# A helical minibinder on the strands and loops of ICP-18

The binder covered a patch of strands, bordered by loops and the amino terminus, on immediate early protein ICP-18 from Frog virus 3. This surface mixed hydrophobic side chains with polar and charged ones.

Target sequence: MRMIQAYLCDSVSGEPYTCKGDLCEIPFNRNFTIDLVNLSVSTEFQVKITMTPHHDLGTFVVEPKNVFSIKRAVKGDAAFKVERAAGWLPDTPQVLTLFVYERLNPVEWHSECMYENLETDGGTVIVPGEATGQRFGTATEVPTMFLFKSMFVVKGV

Starting binder, 66 residues: NEEIIEQIEALLEFAKGLAKRIKRKIKENGGEANEKEIRRLKFIYKALLANAQELMEELEEEEAAQ

Computed backbone of the complex, before any changes:
């Protein structure tokens, strides 16, 4: 059962692009967003998003019963955009991969092994900020459990 | 089949709450300041209902194939 729904949406209209299987055709020179929907009433999810082959777009916390529209990578200011590759290069599809984790309650984890086996690193996980000029806050790092991987194959048209 | 039913229920329950949120946003702003956000939420609402409909059709097909 998937409590996280994901859509690639046109930045101007907000309309989700229709995908055939994993393949999403997005018009060239259009900005798009990655919209996450958390259907759970109580569970926070942590979504790591990567783009082929080695671009880490960030890790995002999605609160219960919420819609989170990701308009840019954590680092940088640029919106996501599909552009035509140089004319002499082969067609190179971009693959957006979502790694979905359930964020766990640390208290339940600590009840049996508090002193020896669990160290929470105070590392940084990004959460949604205010919508205007999209800014990200910092989330407390917690234990997570990997749930599933989802992919979009993005092709310009 | 029990997982499919649970998925349908989760989608519909979220969509119900989202519709209420959309109505509240329209009343609070008169539709002006948040028009883009309201439009986006309406599209997401439709997508969730479409997903639920597809799952209901899959459930019916699976039962008919018995």
């Amino acid at each position: 059962m998937r409590m996280i729904q994901a859509y690639l949406c046109d930045s101007v209209s907000g309309e989700p692009y229709t995908c055939k299987g994993d393949l999403c055709e997005i018009p060239f020179n259009r900005n798009f967003t990655i919209d996450l929907v958390n259907l759970s009433v109580s569970t926070e999810f942590q979504v790591k998003i990567t783009m082929t082959p080695h671009h880490d777009l960030g890790t995002f916390v999605v609160e219960p019963k919420n819609v989170f529209s990701i308009k840019r990578a954590v680092k940088g200011d640029a919106a996501f955009k599909v552009e035509r590759a140089a004319g002499w290069l082969p067609d190179t599809p971009q693959v957006l991969t979502l790694f979905v984790y359930e964020r766990l309650n640390p208290v339940e984890w600590h009840s049996e092994c508090m002193y020896e086996n669990l160290e929470t690193d105070g590392g940084t996980v990004i959460v949604p900020g205010e919508a205007t000029g999209q800014r990200f806050g910092t989330a407390t790092e917690v234990p997570t459990m990997f749930l599933f991987k989802s992919m979009f194959v993005v092709k310009g048209v | 089949n029990e997982e499919i039913i649970e998925q349908i229920e989760a989608l519909l329950e979220f969509a119900k709450g989202l519709a209420k949120r959309i109505k509240r946003k329209i009343k609070e702003n008169g539709g002006e300041a948040n028009e883009k956000e309201i439009r986006r939420l309406k599209f997401i609402y439709k997508a969730l209902l479409a997903n639920a409909q597809e799952l209901m059709e899959e459930l019916e097909e699976e039962e008919a194939a018995q």

Helix 1 of the binder lay against the target's Met1, Met3 and Leu39 and reached across to Val67. Helix 2 met the target's Gln5, Tyr7 and Asp35 and the loop from Gly14 to Pro16. All structures and binding effects described here were computed, and none has been tested by experiment. Each variant was made by editing the best design so far and was compared with it.

## Helix 2 and the neighbouring target loop

The first variant was Gln7→Met/Arg39→Leu/Phe43→Lys. Gln7 had touched target Met1 and hydrogen-bonded to the Arg2 backbone, Arg39 had grazed Val12 and Ser13, and Phe43 had covered Gly14, Glu15 and Pro16. With these edits, the binder was predicted to fall far short of the starting design. Lys43 formed a salt bridge with target Glu15 but left Pro16, and the hydrogen bonds to Arg2 and Gln5 vanished. An exposed salt bridge may have been poor compensation.

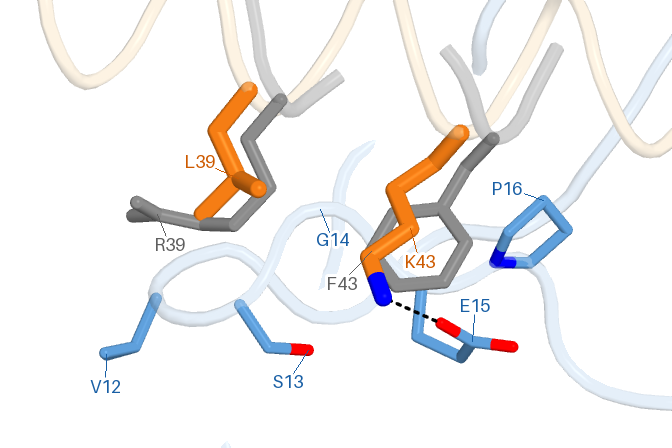
Phe43→Lys and Arg39→Leu beside target Val12 to Pro16, with old side chains gray, new ones orange and target residues blue. In every panel, a dashed line is a polar contact in that particular model; some don't hold up in repeat predictions, and the text doesn't count them.

Phe43→Leu/Ile44→Tyr replaced the ring on that loop and an isoleucine resting against target Tyr7. Predicted binding was greatly diminished, and the binder could not be placed reliably. Leucine lacks a flat face, and tyrosine may have been too bulky for position 44.

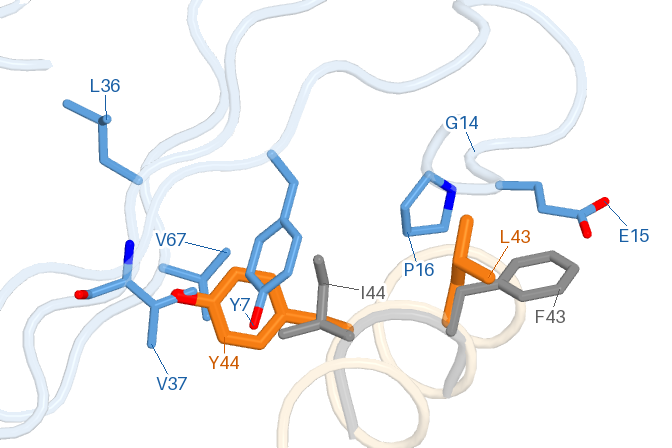
Ile44→Tyr and Phe43→Leu, overlaid on the earlier pose, near target Tyr7, Pro16 and Val37.

In Glu6→Arg/Arg40→Phe/Phe43→Ala, the binder's Glu6 had touched target Met1, while Arg40 had hydrogen-bonded to Thr33 and formed a salt bridge with Asp35. The edits were expected to weaken binding severely. No dependable pose emerged, perhaps because both the charge pair and the ring over the loop were gone.

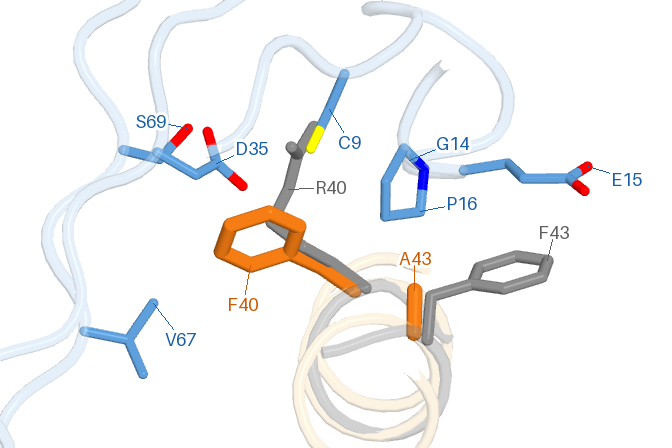
Arg40→Phe and Phe43→Ala, overlaid on the earlier pose, near target Gly14 to Pro16 and Asp35.

Arg40→Lys/Phe43→His changed the same partners of target Asp35 and the loop. This binder was a stronger predicted hit and became the best design so far. Lys40 kept the bonds to target Thr33 and Asp35, added a hydrogen bond to Ser69 and touched Gly14, while His43 still covered Gly14 to Pro16. Lysine's compact charged tip may have fitted the polar cluster better, and a polar ring may have suited the loop, but their contributions were not separated.

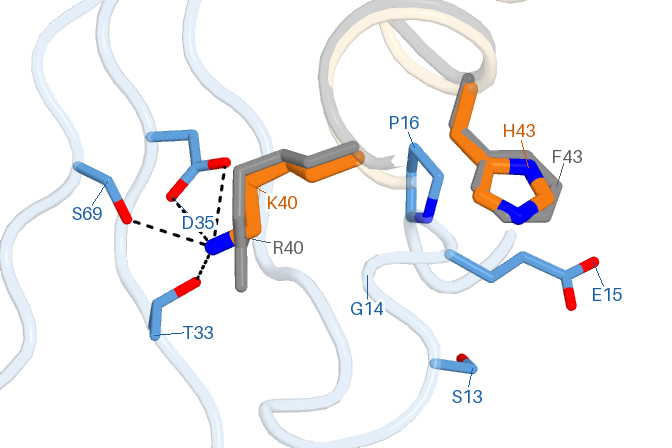
Arg40→Lys and Phe43→His with target Gly14 to Pro16, Thr33, Asp35 and Ser69.

## The edges of the interface

Gln7→Asn/Ala33→Glu shortened the side chain bonded to the target's Arg2 backbone and added charge at a position with no lasting contact. The model suggested much worse binding. Asn7 touched target Met1 without the hydrogen bond, Glu33 found no steady partner, and binder Ile44 shifted from Tyr7 to Asp35. The contacts did not clearly explain so large a drop.

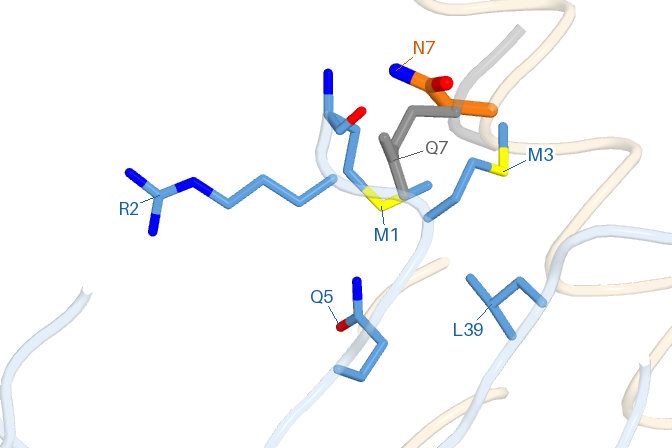
Gln7→Asn near target Met1, Arg2 and Met3.

Lys36→Gln/Glu37→Asp/Asn51→Gln altered two residues without steady contacts and an asparagine hydrogen-bonded to target Gln5 and Tyr7. So edited, the binder was predicted to roughly match the best design so far, and it was not kept. Gln51 preserved both bonds, Gln36 brushed target Ser11 and Val12, and Asp37 formed a salt bridge with Lys71. Helix 1 lost contacts with target Arg2 and Met3, possibly cancelling any gain.

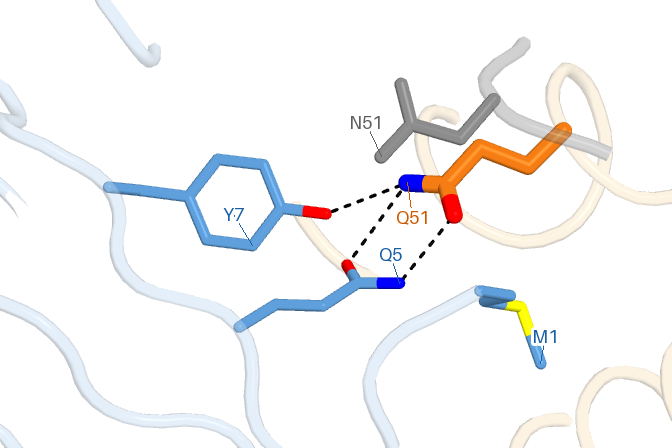
Asn51→Gln with target Met1, Gln5 and Tyr7.

Ala33→Glu/Asn51→Gln combined the edit at the unengaged alanine with the longer partner for target Gln5 and Tyr7. Computed binding was diminished. Gln51 again held both bonds, Glu33 only skimmed target Lys71, and helix 1 lost the same contacts. Glu33 had now appeared in two weaker variants, making it a suspect, though it was never tested alone.

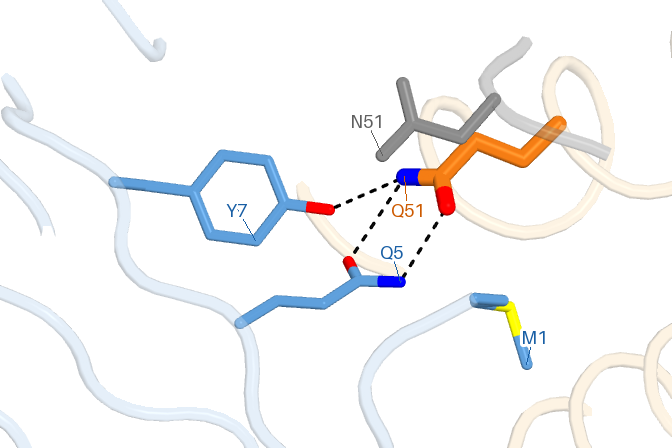
Asn51→Gln beside target Gln5 and Tyr7.

## The central strands and their polar border

Next came Glu6→Met/Phe14→Lys/Arg21→Lys. Glu6 had touched target Met1, Arg21 had hydrogen-bonded to Asn66, and Phe14 had nestled among Val37 to Leu39 and Lys65 to Val67. The edits were expected to weaken binding sharply, and the pose became uncertain. Lysine at position 14 probably put a charge against hydrophobic surface, close to the target's own Lys65.

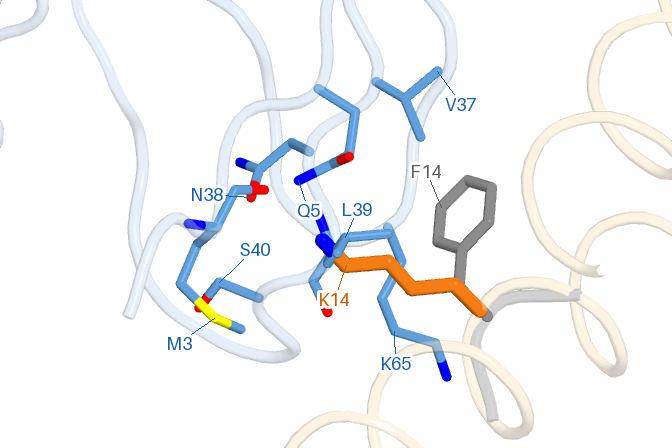
Phe14→Lys, overlaid on the earlier pose, near target Val37, Leu39 and Lys65.

Phe14→Tyr/His43→Tyr/Ile44→Met changed the ring in that site, the ring on the target loop and the neighbour of target Tyr7. The result was a far weaker predicted hit, with no trustworthy pose. Even tyrosine's added hydroxyl can be costly if buried without a partner, although any of the three edits could have been responsible.

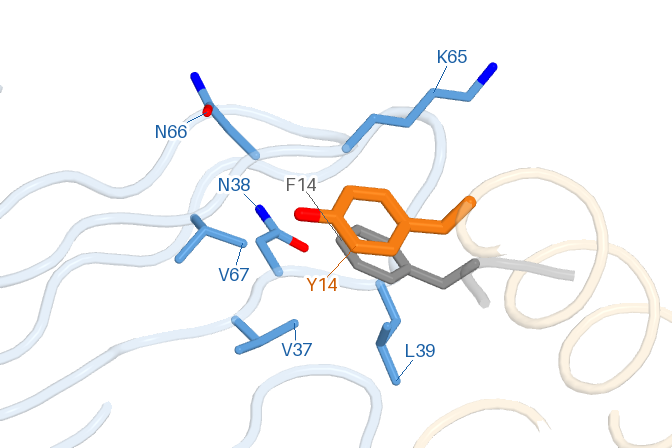
Phe14→Tyr among target Val37 to Leu39 and Lys65 to Val67.

Arg21→Glu/Lys40→Glu/His43→Glu placed acids where the binder had met target Asn66, Asp35 and the Gly14 to Pro16 loop. Modelling pointed to much poorer binding and gave no settled pose. Repulsion was a likely cause, since positions 40 and 43 had faced the target's acidic Asp35 and Glu15.

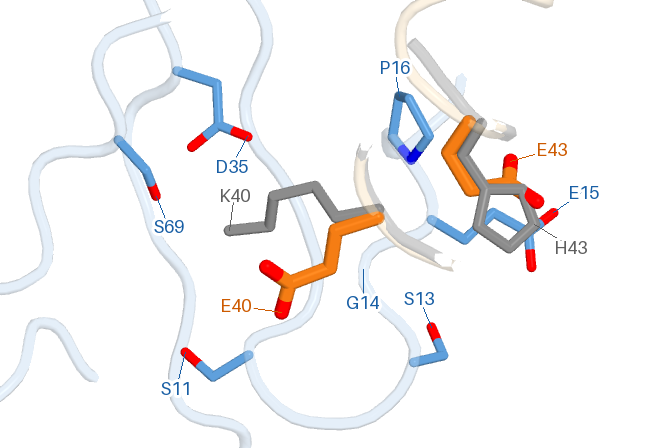
Lys40→Glu and His43→Glu, overlaid on the earlier pose, near target Glu15 and Asp35.

Leu41→Ala/Ala47→Glu involved residues that had leaned on target Val67 and Tyr7, respectively. With this pair in place, the binder was predicted to perform far below the best design so far. Its placement was unreliable. Trimming the leucine probably removed hydrophobic contact, while glutamate brought charge against an aromatic ring.

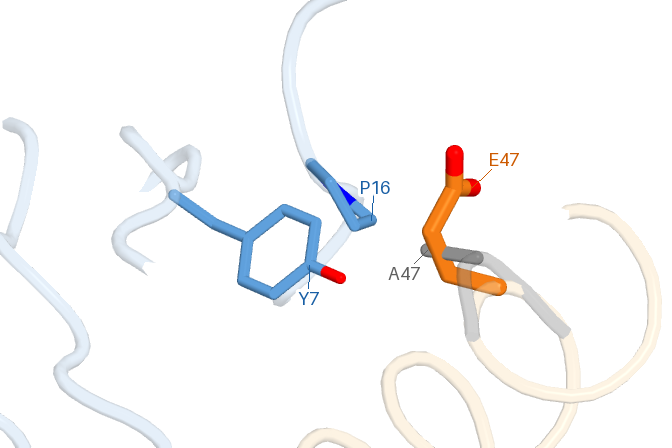
Ala47→Glu beside target Tyr7 and Pro16.

Phe14→Asn/Arg21→Tyr replaced the ring between target Leu39 and Val67 and the hydrogen-bond partner of Asn66. Predicted binding fell steeply, with no credible pose. A small polar amide probably could not fill the space left by phenylalanine.

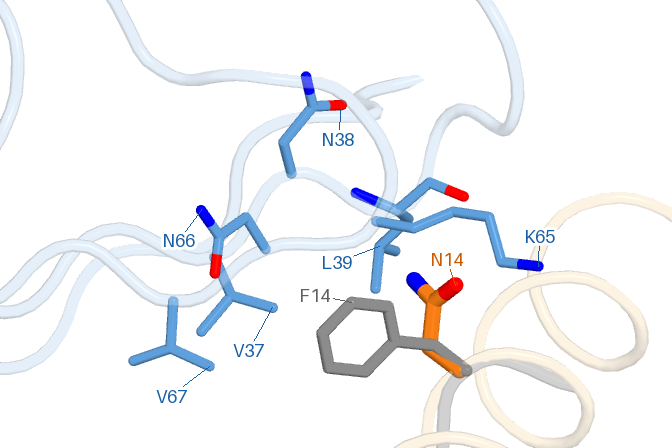
Phe14→Asn, overlaid on the earlier pose, near target Val37, Leu39 and Val67.

Lys40→Gly/His43→Phe removed the side chain bonded to target Thr33, Asp35 and Ser69 and restored the original ring on the loop. It was expected to weaken binding greatly, and the model found no firm placement. Because Phe43 had been tolerated in the starting design, glycine was the likelier cause: it offers no charge and tends to destabilize helices.

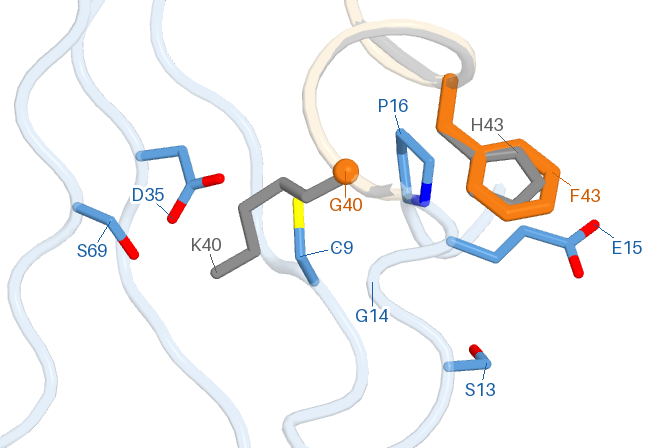
His43→Phe and Lys40→Gly near target Gly14 to Pro16, Asp35 and Ser69.

In Leu11→Trp/Leu48→Ile, Leu11 had touched target Gln5 and Leu39, and Leu48 had touched Gln5, Tyr7 and Val37. This binder was a much weaker predicted hit, and its pose was unresolved. Both replacements were hydrophobic, so shape may have mattered: tryptophan is much larger, and isoleucine branches close to the backbone.

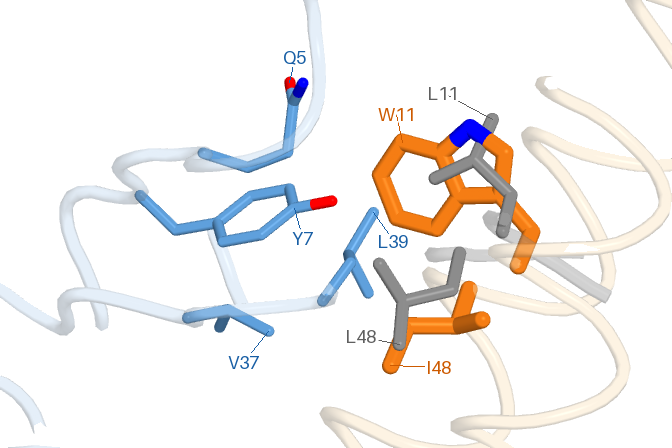
Leu11→Trp and Leu48→Ile with target Gln5, Tyr7, Val37 and Leu39.

Lys40→Phe/His43→Ala again changed the partners of target Asp35 and the loop. The binder appeared in the model to bind far worse and had no well-defined pose. This echoed the earlier variant with Phe40 and Ala43, suggesting that the pair was damaging even without the edit at binder position 6.

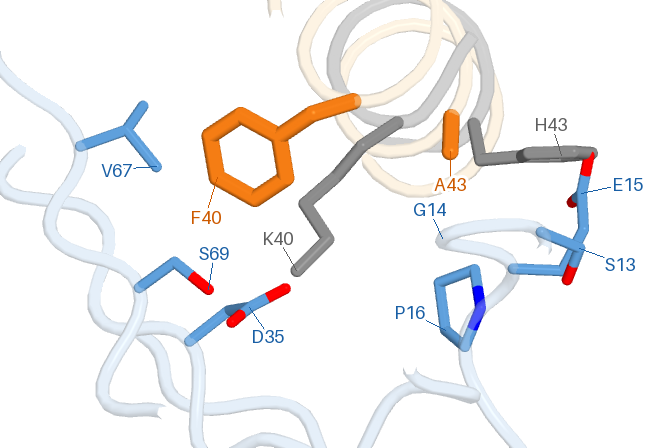
Lys40→Phe and His43→Ala near target Gly14 to Pro16 and Asp35.

Phe14→Glu/Leu48→Gln made polar two residues that had both contacted target Val37. With these edits, the binder was predicted to trail the best design so far by a wide margin, and it could not be positioned with confidence. Burying polar groups there would probably cost their bonds to water while offering little in return.

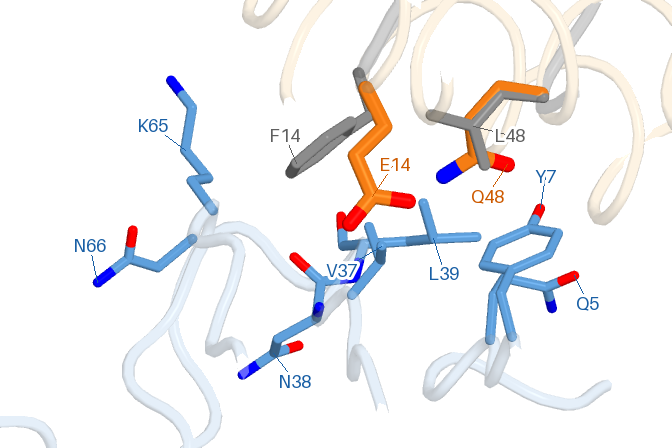
Phe14→Glu and Leu48→Gln, overlaid on the earlier pose, near target Tyr7, Val37 and Leu39.

## The target's amino terminus and Tyr7

Gln7→Asn/Lys36→Gln/Asn51→Gln brought together three edits seen earlier. Gln7 had contacted target Met1 and Arg2, Lys36 had lacked a steady partner, and Asn51 had bonded to Gln5 and Tyr7. Predicted binding was enhanced, and this became the best design so far. Asn7 stayed against target Met1, Gln36 brushed Ser11 and Val12, and Gln51 kept both hydrogen bonds. Binder Leu11 gained target Met1 and Leu48 gained Leu39, while some other helix 1 contacts were lost. Similar shifts had occurred in variants that did not improve, so the contacts left this gain unexplained. Asn7 was evidently tolerable here, which added to the suspicion of Glu33.

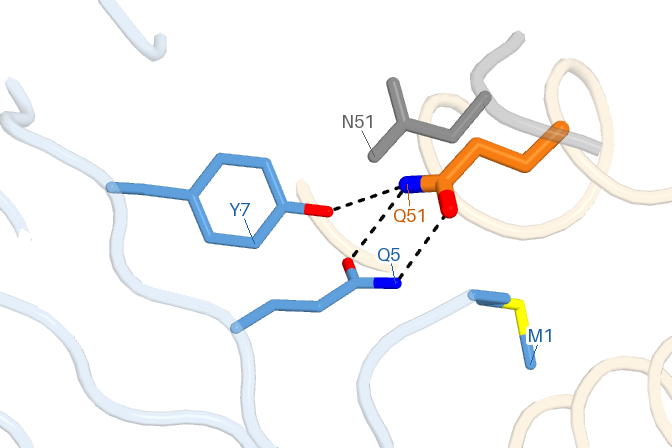
Asn51→Gln shown with target Met1, Gln5 and Tyr7.

Ala10→Ile/Ala47→Leu enlarged two alanines, the first barely reaching target Met3 and Leu39 and the second touching Tyr7. The pair was expected to improve binding and was carried forward. Ile10 settled against target Met1, Met3 and Leu39, Leu47 bridged Tyr7 and Pro16, and binder Ile44 gained Val37. The larger hydrophobic side chains probably filled space the alanines had left open, though neither was tested alone.

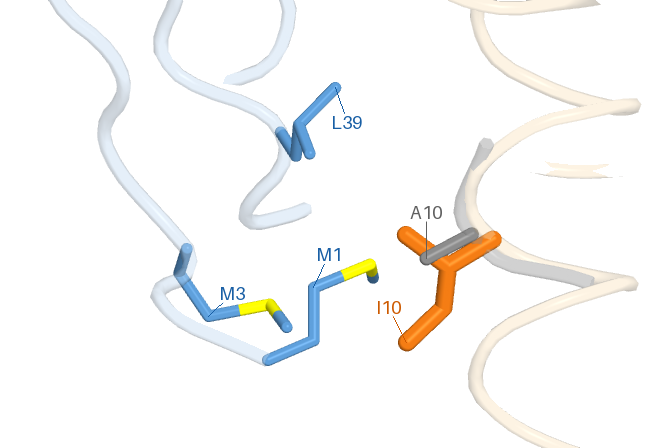
Ala10→Ile with target Met1, Met3 and Leu39.

## The assembled interface

That variant was the best overall, carrying Gln7→Asn/Ala10→Ile/Lys36→Gln/Arg40→Lys/Phe43→His/Ala47→Leu/Asn51→Gln. It was predicted to bind far better than the starting design, with a confidently modelled interface.

Final binder: NEEIIENIEILLEFAKGLAKRIKRKIKENGGEANEQEIRKLKHIYKLLLAQAQELMEELEEEEAAQ

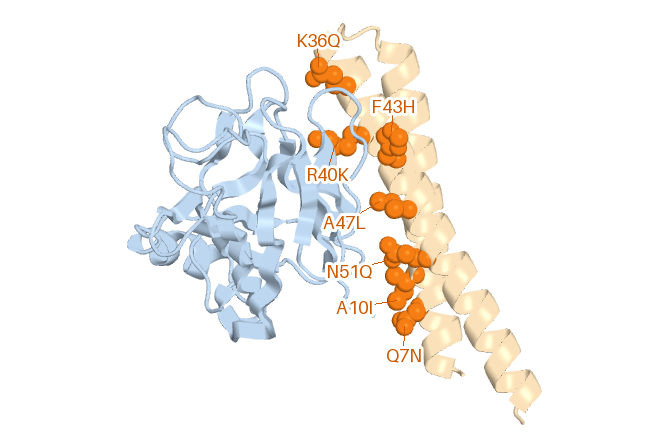
The final complex, with the target pale blue, the binder pale orange and side chains that differ from the start as orange spheres.

Because edits always came in groups, the preferences at individual positions remained inferences. The predictions favored a broad hydrophobic contact, with binder Phe14 among target Val37, Leu39 and Val67, supported by Leu11, Leu41, Ile44 and Leu48. They also favored larger aliphatic side chains at binder positions 10 and 47, reaching the target's amino-terminal methionines and its Tyr7 and Pro16, respectively.

Around this centre, they favored a positive charge at binder position 40, where lysine met target Thr33, Asp35 and Ser69. Position 43 suited a flat ring over the loop, with histidine in the final model also hydrogen-bonding to the target's Ser13 backbone. An amide at position 51 served target Gln5 and Tyr7, while binder Arg21 and Arg39 bonded to target Asn66 and the Val12 backbone.

The predictions argued against replacing binder Phe14, putting bulky aromatics at positions 11 or 44, and stripping the charge from position 40. They also disfavored acids facing target Glu15, Asp35 or the hydrophobic centre and, more tentatively, glutamate at binder position 33.